# Mutational analysis of a minibinder against an LpdD-like domain

The binder covered the N-terminal β-strand of its target and the adjacent face of the C-terminal helix, a surface that mixes charged and aliphatic side chains. The target was an LpdD-like chaperone-like domain-containing protein from Desulfovibrionaceae, and the binder was an 84-residue miniprotein. All structures and binding effects described here were computed, and none was measured in a laboratory.

Target sequence: MIRIEKTTARFTLIMTIERMGKDFNVSFYGGDEPHIGAVALAVPHAGLSDHAKVDSSVSLLTVCGHKEDELARKISYALATTFNCTVSVACGIHLDSATPQEIKDVLEAADELLAQVVRELS

Starting binder sequence: RNYTYYDDEWLVGREEIDPEDEELIERLLELAEEIRQRNPVYRILRDGISTYYFYYEDGGRDRALVFEIDEDGNILNVYIYRVR

This is the structural model for those sequences.
Amino acid sequence: MIRIEKTTARFTLIMTIERMGKDFNVSFYGGDEPHIGAVALAVPHAGLSDHAKVDSSVSLLTVCGHKEDELARKISYALATTFNCTVSVACGIHLDSATPQEIKDVLEAADELLAQVVRELS
Amino acid sequence: RNYTYYDDEWLVGREEIDPEDEELIERLLELAEEIRQRNPVYRILRDGISTYYFYYEDGGRDRALVFEIDEDGNILNVYIYRVR
């Protein structure tokens, strides 16, 4: 199991990754009230336009929150496509009274944390 | 252009700091606290060992101060890298 944290002045984002054979079971959470707002399952397959590339199909279950749907989908897709394995992501990030800039900061921080995770798993 | 973002090209020029050099370690811990107040900090926990990354700028160069710390809080290794 690997736990990766990114801490800013406003929030901390946490990703934990457990291997299940060649597949990943991932949790992604943080902010003022961590929770589960979405769950995504990404399954890799050969790309339709370029059969030499790996692509992935994502199934999404949502509790609430538009941004968590996007994050769960994005992370599951990125990891499944990069590592050619099935990836499950449960995601829940909440900032109390978040401003539009703080929401953007969370999304950028999530991208940076995902990049670090890809490096750690490679 | 190949993907070499995070292994070979991202952190380069590794300088190892003697963890027994208590005076220098104390100054680097103070630097880490200053960085933490102004910049994001990354922590990776694997097999009971935490690796902390403190990214900062020094003379126009981007650098990473890195501590490896065990479960009891002992500093195992300290590194300084350049960031590409």

In the starting complex, the binder's second strand paired with the target's N-terminal strand, with backbone hydrogen bonds joining binder Val41, Arg43 and Leu45 to target Thr7, Glu5 and Arg3, respectively. Binder Tyr42, Ile44 and Arg46 each contacted both that strand and the helix. Every step mutated the current lead, the best binder design up to that point.

## Step 1: Arg43Gln and Arg46Glu

Predicted affinity after Arg43Gln and Arg46Glu stood below that of the current lead. Binder Arg43 had formed a salt bridge with target Glu5, despite lying near the like charge of target Arg3, and binder Arg46 had formed another with target Glu120. The variant could not be placed reliably on the target. Removing both positive charges, and putting a carboxylate where it would face target Glu120, probably spoiled the charge match, although the two effects were not separated.

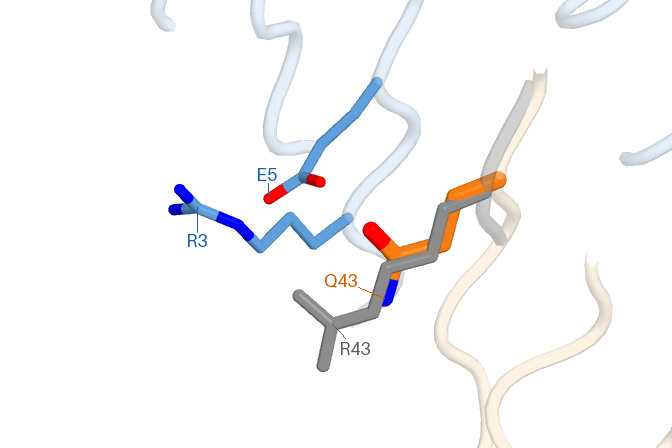
Arg43Gln near target Arg3 and Glu5, with the old side chain in gray, the new one in orange and target residues in blue. Only one of the repeated predictions is pictured each time, with dashes for its possible hydrogen bonds; the description keeps to bonds found in a majority of the models.

## Step 2: Leu11Pro and Arg43His

Per the model, binding after Leu11Pro and Arg43His moved downward from the current lead. Binder Leu11, in a loop, had only grazed target Arg119, and no dependable complex emerged for the variant. Histidine is shorter than arginine and mostly neutral, making it a poor salt-bridge partner for target Glu5, while proline restricts the loop backbone. Either could have been responsible.

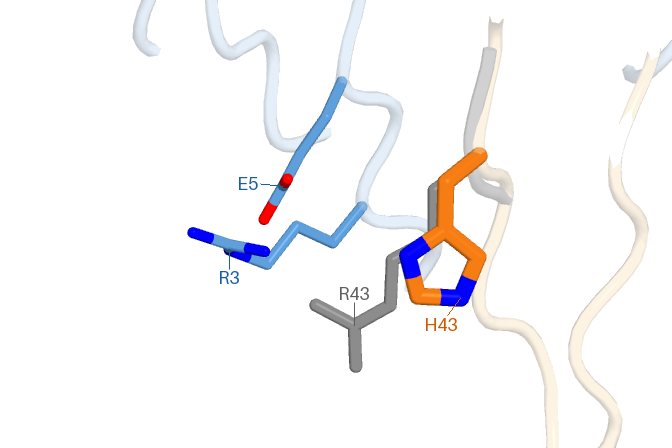
Arg43His beside target Arg3 and Glu5.

## Step 3: Pro40Asn

The Pro40Asn variant was expected to bind more weakly than the current lead. Binder Pro40 sat in the loop just before the pairing strand, resting against target Lys6 and Thr8. With asparagine, the binding mode became uncertain. The rigid, nonpolar ring may have both supplied packing and shaped the entry to the strand, roles that a flexible polar residue would fill poorly.

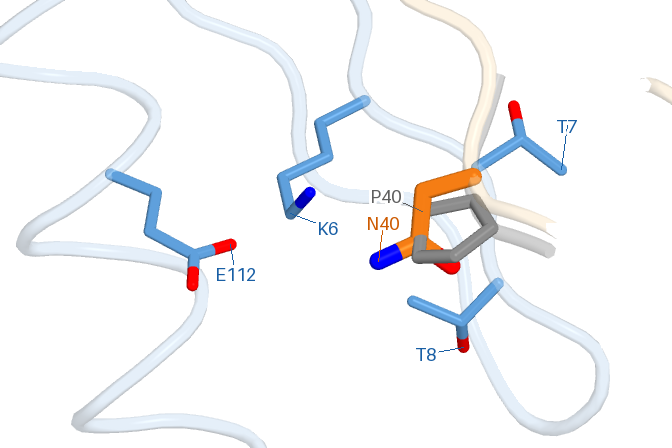
Pro40Asn with target Lys6, Thr7, Thr8 and Glu112.

## Step 4: Tyr6Met and Arg46Tyr

The mutant carrying Tyr6Met and Arg46Tyr was predicted to bind less avidly than the current lead. Binder Tyr6 had made only marginal contact with target Ala115, whereas binder Arg46 had lain against target Ile2 and paired with target Glu120. The variant's contacts could not be assigned. Tyrosine cannot replace that ion pair, which offered a plausible explanation, but an effect of Tyr6Met was not excluded.

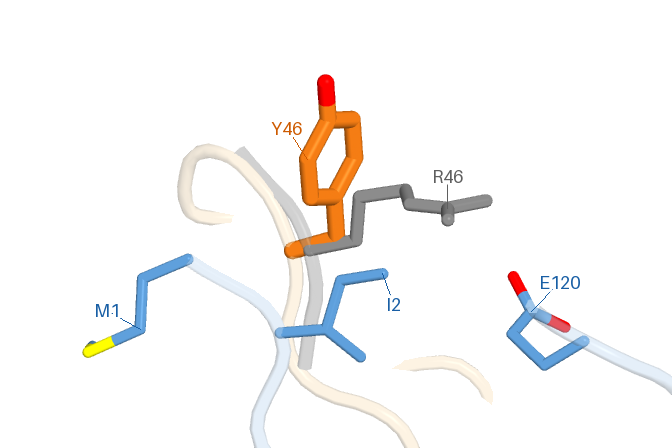
Arg46Tyr with target Met1, Ile2 and Glu120.

## Step 5: Asp7Ser

The affinity of the Asp7Ser variant was estimated to be higher than that of the current lead. Binder Asp7, a loop residue, had made no persistent contact, but serine hydrogen-bonded to Arg119 on the target helix. The binder shifted, and its Glu9 gained a salt bridge to the same arginine. A small neutral side chain may have let the loop settle against the helix more favorably. Asp7Ser was carried forward.

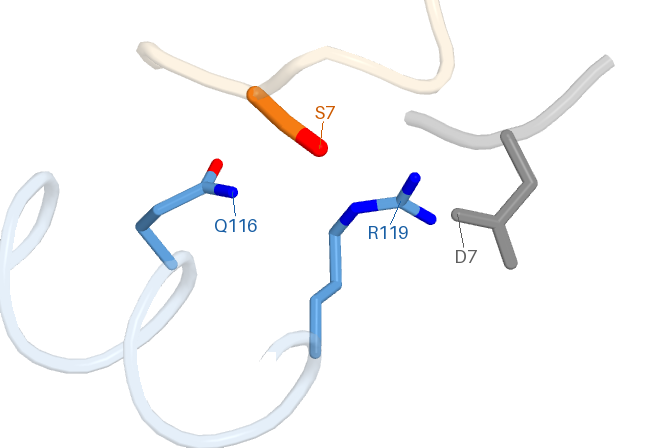
Asp7Ser near target Gln116 and Arg119, with the earlier binder superimposed on the new pose.

## Step 6: Val41Leu and Arg46Ile

The variant with Val41Leu and Arg46Ile was modelled as a far worse binder than the current lead. Binder Val41 had paired with target Thr7, and binder Arg46 had held target Glu120 through both a salt bridge and a hydrogen bond to its backbone. No trustworthy arrangement was found for the variant. An isoleucine side chain can make neither polar interaction, and leucine favors strands less than valine does, so both mutations may have contributed.

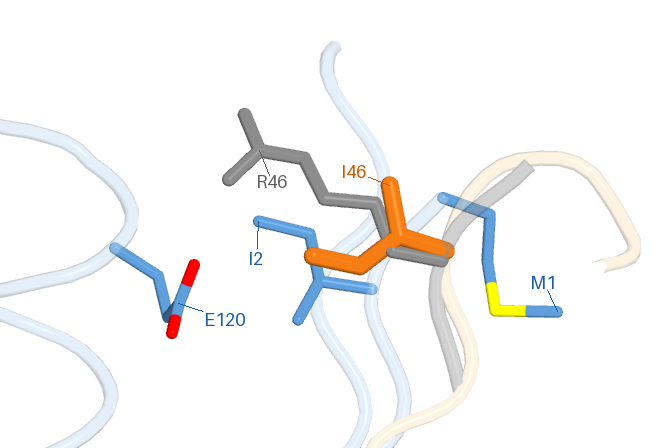
Arg46Ile with target Met1, Ile2 and Glu120.

## Step 7: Tyr5Phe and Pro19Val

Computed affinity after Tyr5Phe and Pro19Val stood above that of the current lead. Binder Tyr5 had merely brushed target Glu112, whereas phenylalanine packed against target Ile4 and Gln116, between strand and helix. Binder position 19 made no lasting contact in either form. The gain came even though binder Ser7 and Glu9 lost their polar bonds to target Arg119. Removing the hydroxyl plausibly made the ring easier to bury, but Tyr5Phe was not tested alone. Both mutations were retained.

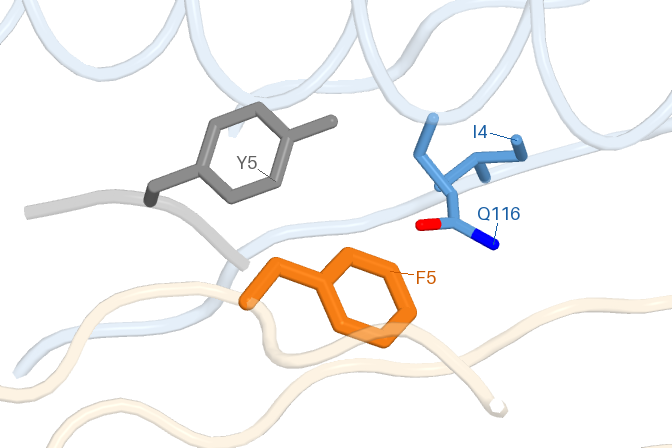
Tyr5Phe with target Ile4 and Gln116, with the earlier binder superimposed on the new pose.

## Step 8: Phe5Tyr and Tyr42Ala

Per the model, binding after Phe5Tyr and Tyr42Ala fell far below that of the current lead. Binder Phe5 had lain on target Ile4 and Gln116, and binder Tyr42 had packed against and hydrogen-bonded to target Lys6 and Glu112. The variant had no well-defined position on the target. Earlier leads had formed an interface with tyrosine at binder position 5, which suggested, without proving, that truncating Tyr42 did much of the damage.

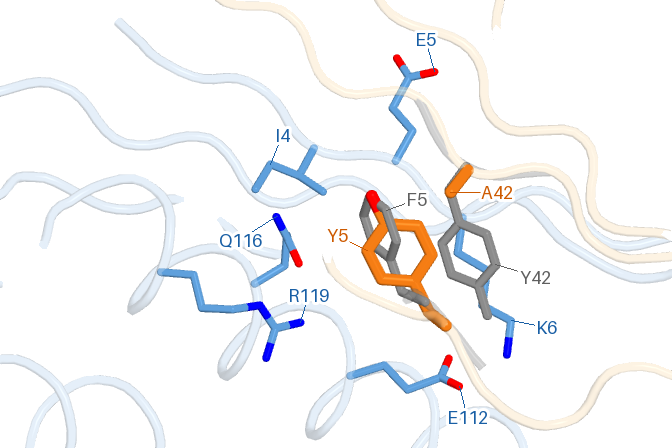
Phe5Tyr and Tyr42Ala overlaid on the earlier pose, with target Ile4, Glu5, Lys6, Glu112, Gln116 and Arg119.

## Step 9: Trp10Asp

For the Trp10Asp variant, binding was expected to be stronger than the current lead's. Neither residue at this loop position made steady contact with the target, but binder Phe5 extended its packing to target Leu113. The benefit therefore appeared indirect: exchanging a bulky aromatic for a small charged residue may have let the loop seat the phenyl ring more fully. Trp10Asp joined the lead.

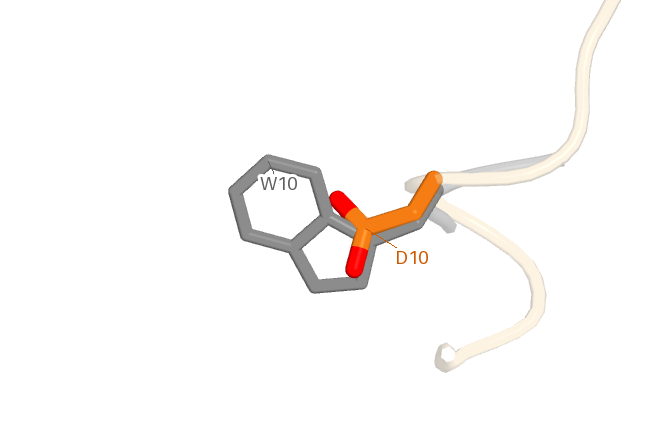
Trp10Asp, with no target residue near enough to be drawn.

## Step 10: Ser7Tyr and Leu45Trp

The mutant with Ser7Tyr and Leu45Trp was predicted to bind less avidly than the current lead. Binder Tyr7 lay against target Arg119, as serine had. Binder Trp45 kept the backbone bond and packing with target Arg3 and also reached target Met1. However, binder Phe5 lost contact with target Leu113. Extra contact at the strand's end seemingly did not offset poorer seating of the ring, though neither mutation was isolated.

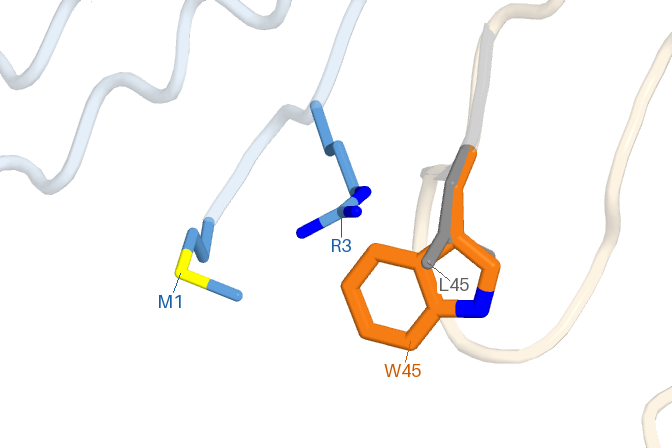
Leu45Trp beside target Met1 and Arg3.

## Step 11: Leu11Phe

The affinity of the Leu11Phe variant was estimated to be far lower than that of the current lead. Neither side chain engaged the target consistently, yet binder Phe5 again lost its packing against target Leu113. The larger residue may have distorted the loop, but the contacts did not account for the size of the drop.

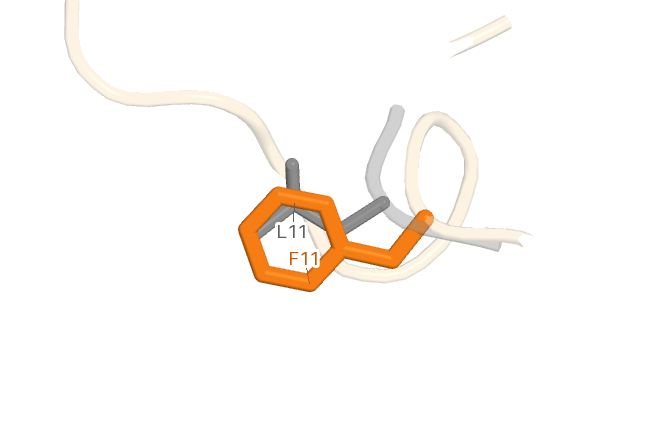
Leu11Phe, with no target residue close enough to appear.

## Step 12: Val41Trp and Ile44Gln

The variant with Val41Trp and Ile44Gln was computed to be a much worse binder than the current lead. Binder Val41 had paired with target Thr7, and binder Ile44 had packed among target Ile4, Gln116 and Glu120. The new complex was too uncertain to interpret. Glutamine would put a polar amide against nonpolar target Ile4, and tryptophan might crowd the paired strands, so either mutation could explain the loss.

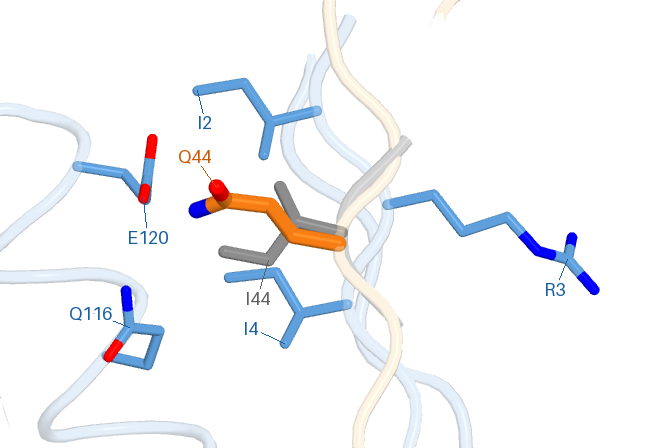
Ile44Gln overlaid on the earlier pose, with target Ile2, Arg3, Ile4, Gln116 and Glu120.

## Step 13: Arg43Pro

Predicted affinity after Arg43Pro stood far below that of the current lead. Binder Arg43 had held target Glu5 through backbone pairing, packing and a salt bridge. The variant bound differently, with binder Pro43 against target Ser56, Ser57 and Tyr77 and its backbone hydrogen-bonded to target Val58. Proline lacks both the charge and a backbone amide hydrogen, and probably disrupted the original strand pairing.

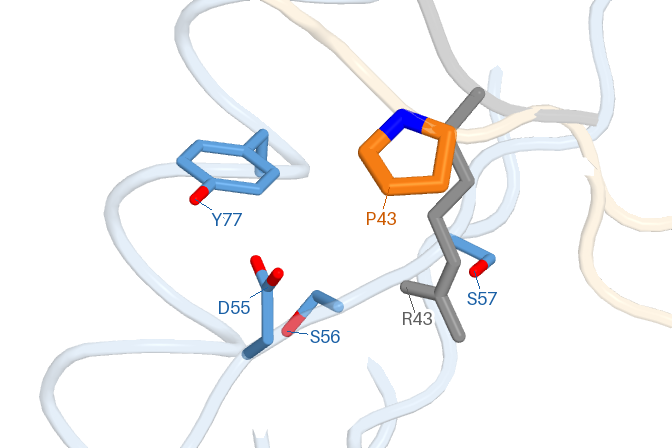
Arg43Pro with target Asp55, Ser56, Ser57 and Tyr77, with the earlier binder superimposed on the new pose.

## Step 14: Leu45Ser

Per the model, binding after Leu45Ser moved neither appreciably up nor down from the current lead. Serine gave up the packing against target Arg3 but preserved the backbone hydrogen bond to it. This position therefore seemed to contribute mainly through its backbone. The mutation was not adopted.

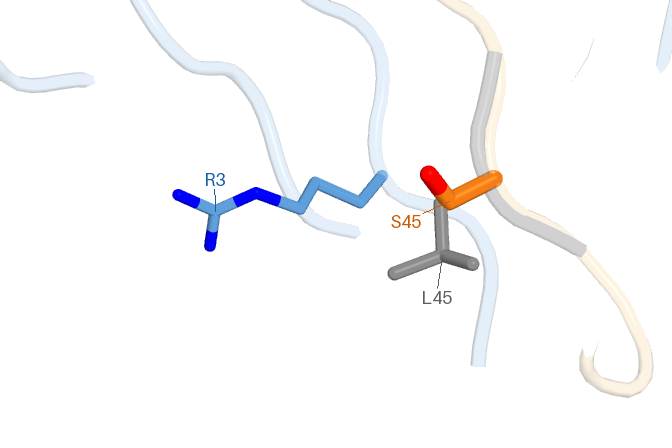
Leu45Ser beside target Arg3.

## Step 15: Asn39Arg and Leu45Thr

With Asn39Arg and Leu45Thr, binding was expected to be far weaker than the current lead's. Binder residue 39 only skimmed target Thr7 before and after, and binder Thr45, like serine, kept just the backbone bond to target Arg3. Farther away, binder Thr4 lost a hydrogen bond to target Glu112, and binder Phe5 lost its packing against target Ile4 and Leu113. Those losses probably mattered more, but the local contacts did not reveal which mutation caused them.

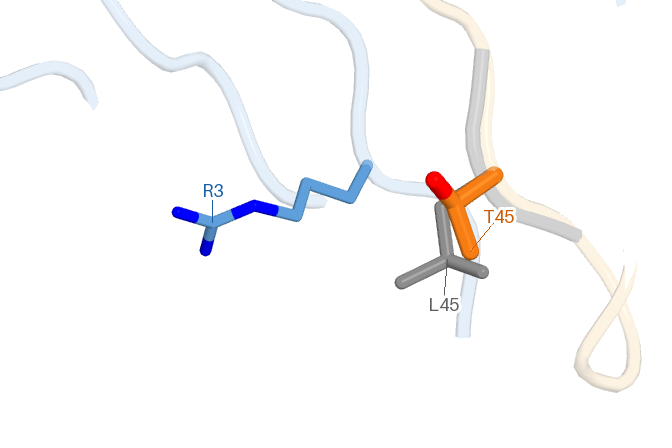
Leu45Thr beside target Arg3.

## Step 16: Phe5His

The Phe5His mutant was predicted to bind less avidly than the current lead. Binder Phe5 had packed against target Ile4, Leu113 and Gln116, with its backbone hydrogen-bonded to target Arg119. Histidine retained only the packing against target Gln116 and added a hydrogen bond to it. That bond apparently did not compensate for the lost hydrophobic contact.

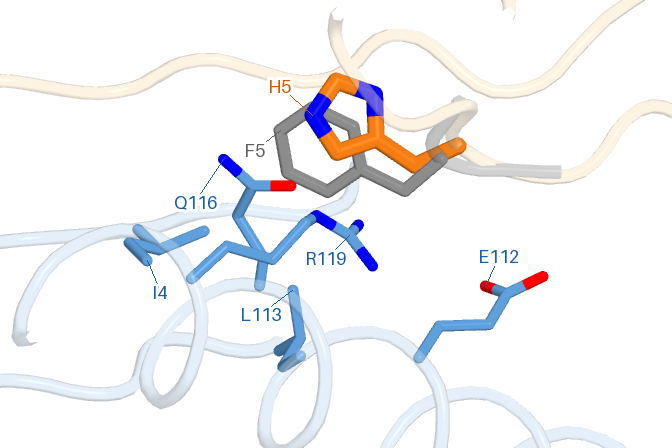
Phe5His with target Ile4, Glu112, Leu113, Gln116 and Arg119.

## The design carrying Tyr5Phe, Asp7Ser, Trp10Asp and Pro19Val

The lead established in step 9 was the best design overall. Its predicted binding was far better than that of the starting design, and its interface was modelled with confidence.

Final binder sequence: RNYTFYSDEDLVGREEIDVEDEELIERLLELAEEIRQRNPVYRILRDGISTYYFYYEDGGRDRALVFEIDEDGNILNVYIYRVR

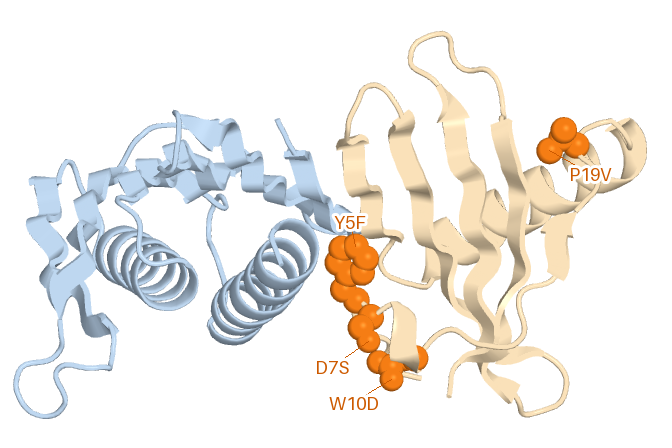
The whole final complex, with the target in pale blue, the binder in pale orange and the side chains that differ from the start as orange spheres.

## What the predictions favored at this surface

The predictions favored a binder strand paired through positions 41, 43 and 45 with target Thr7, Glu5 and Arg3, and preceded by proline at position 40. The preferred designs kept valine at 41, arginines at 43 and 46 opposite target Glu5 and Glu120, tyrosine at 42 against target Lys6 and Glu112, and a hydrophobic isoleucine at 44 against target Ile4. Support for these strand side chains came mostly from double mutations, so their individual weights remained uncertain. Position 45 accepted serine as well as leucine.

In the binder's N-terminal loop, the predictions favored a nonpolar aromatic ring at position 5, seated against target Ile4, Leu113 and Gln116. Small polar residues suited the nearby positions, serine at 7 and aspartate at 10, while binder Thr4 hydrogen-bonded to target Glu112.

The predictions argued against proline within the pairing strand, removal of the arginines facing the target's glutamates, a polar ring at binder position 5, and aromatic bulk at binder positions 10 and 11, which appeared to affect the seating of Phe5 without steadily touching the target.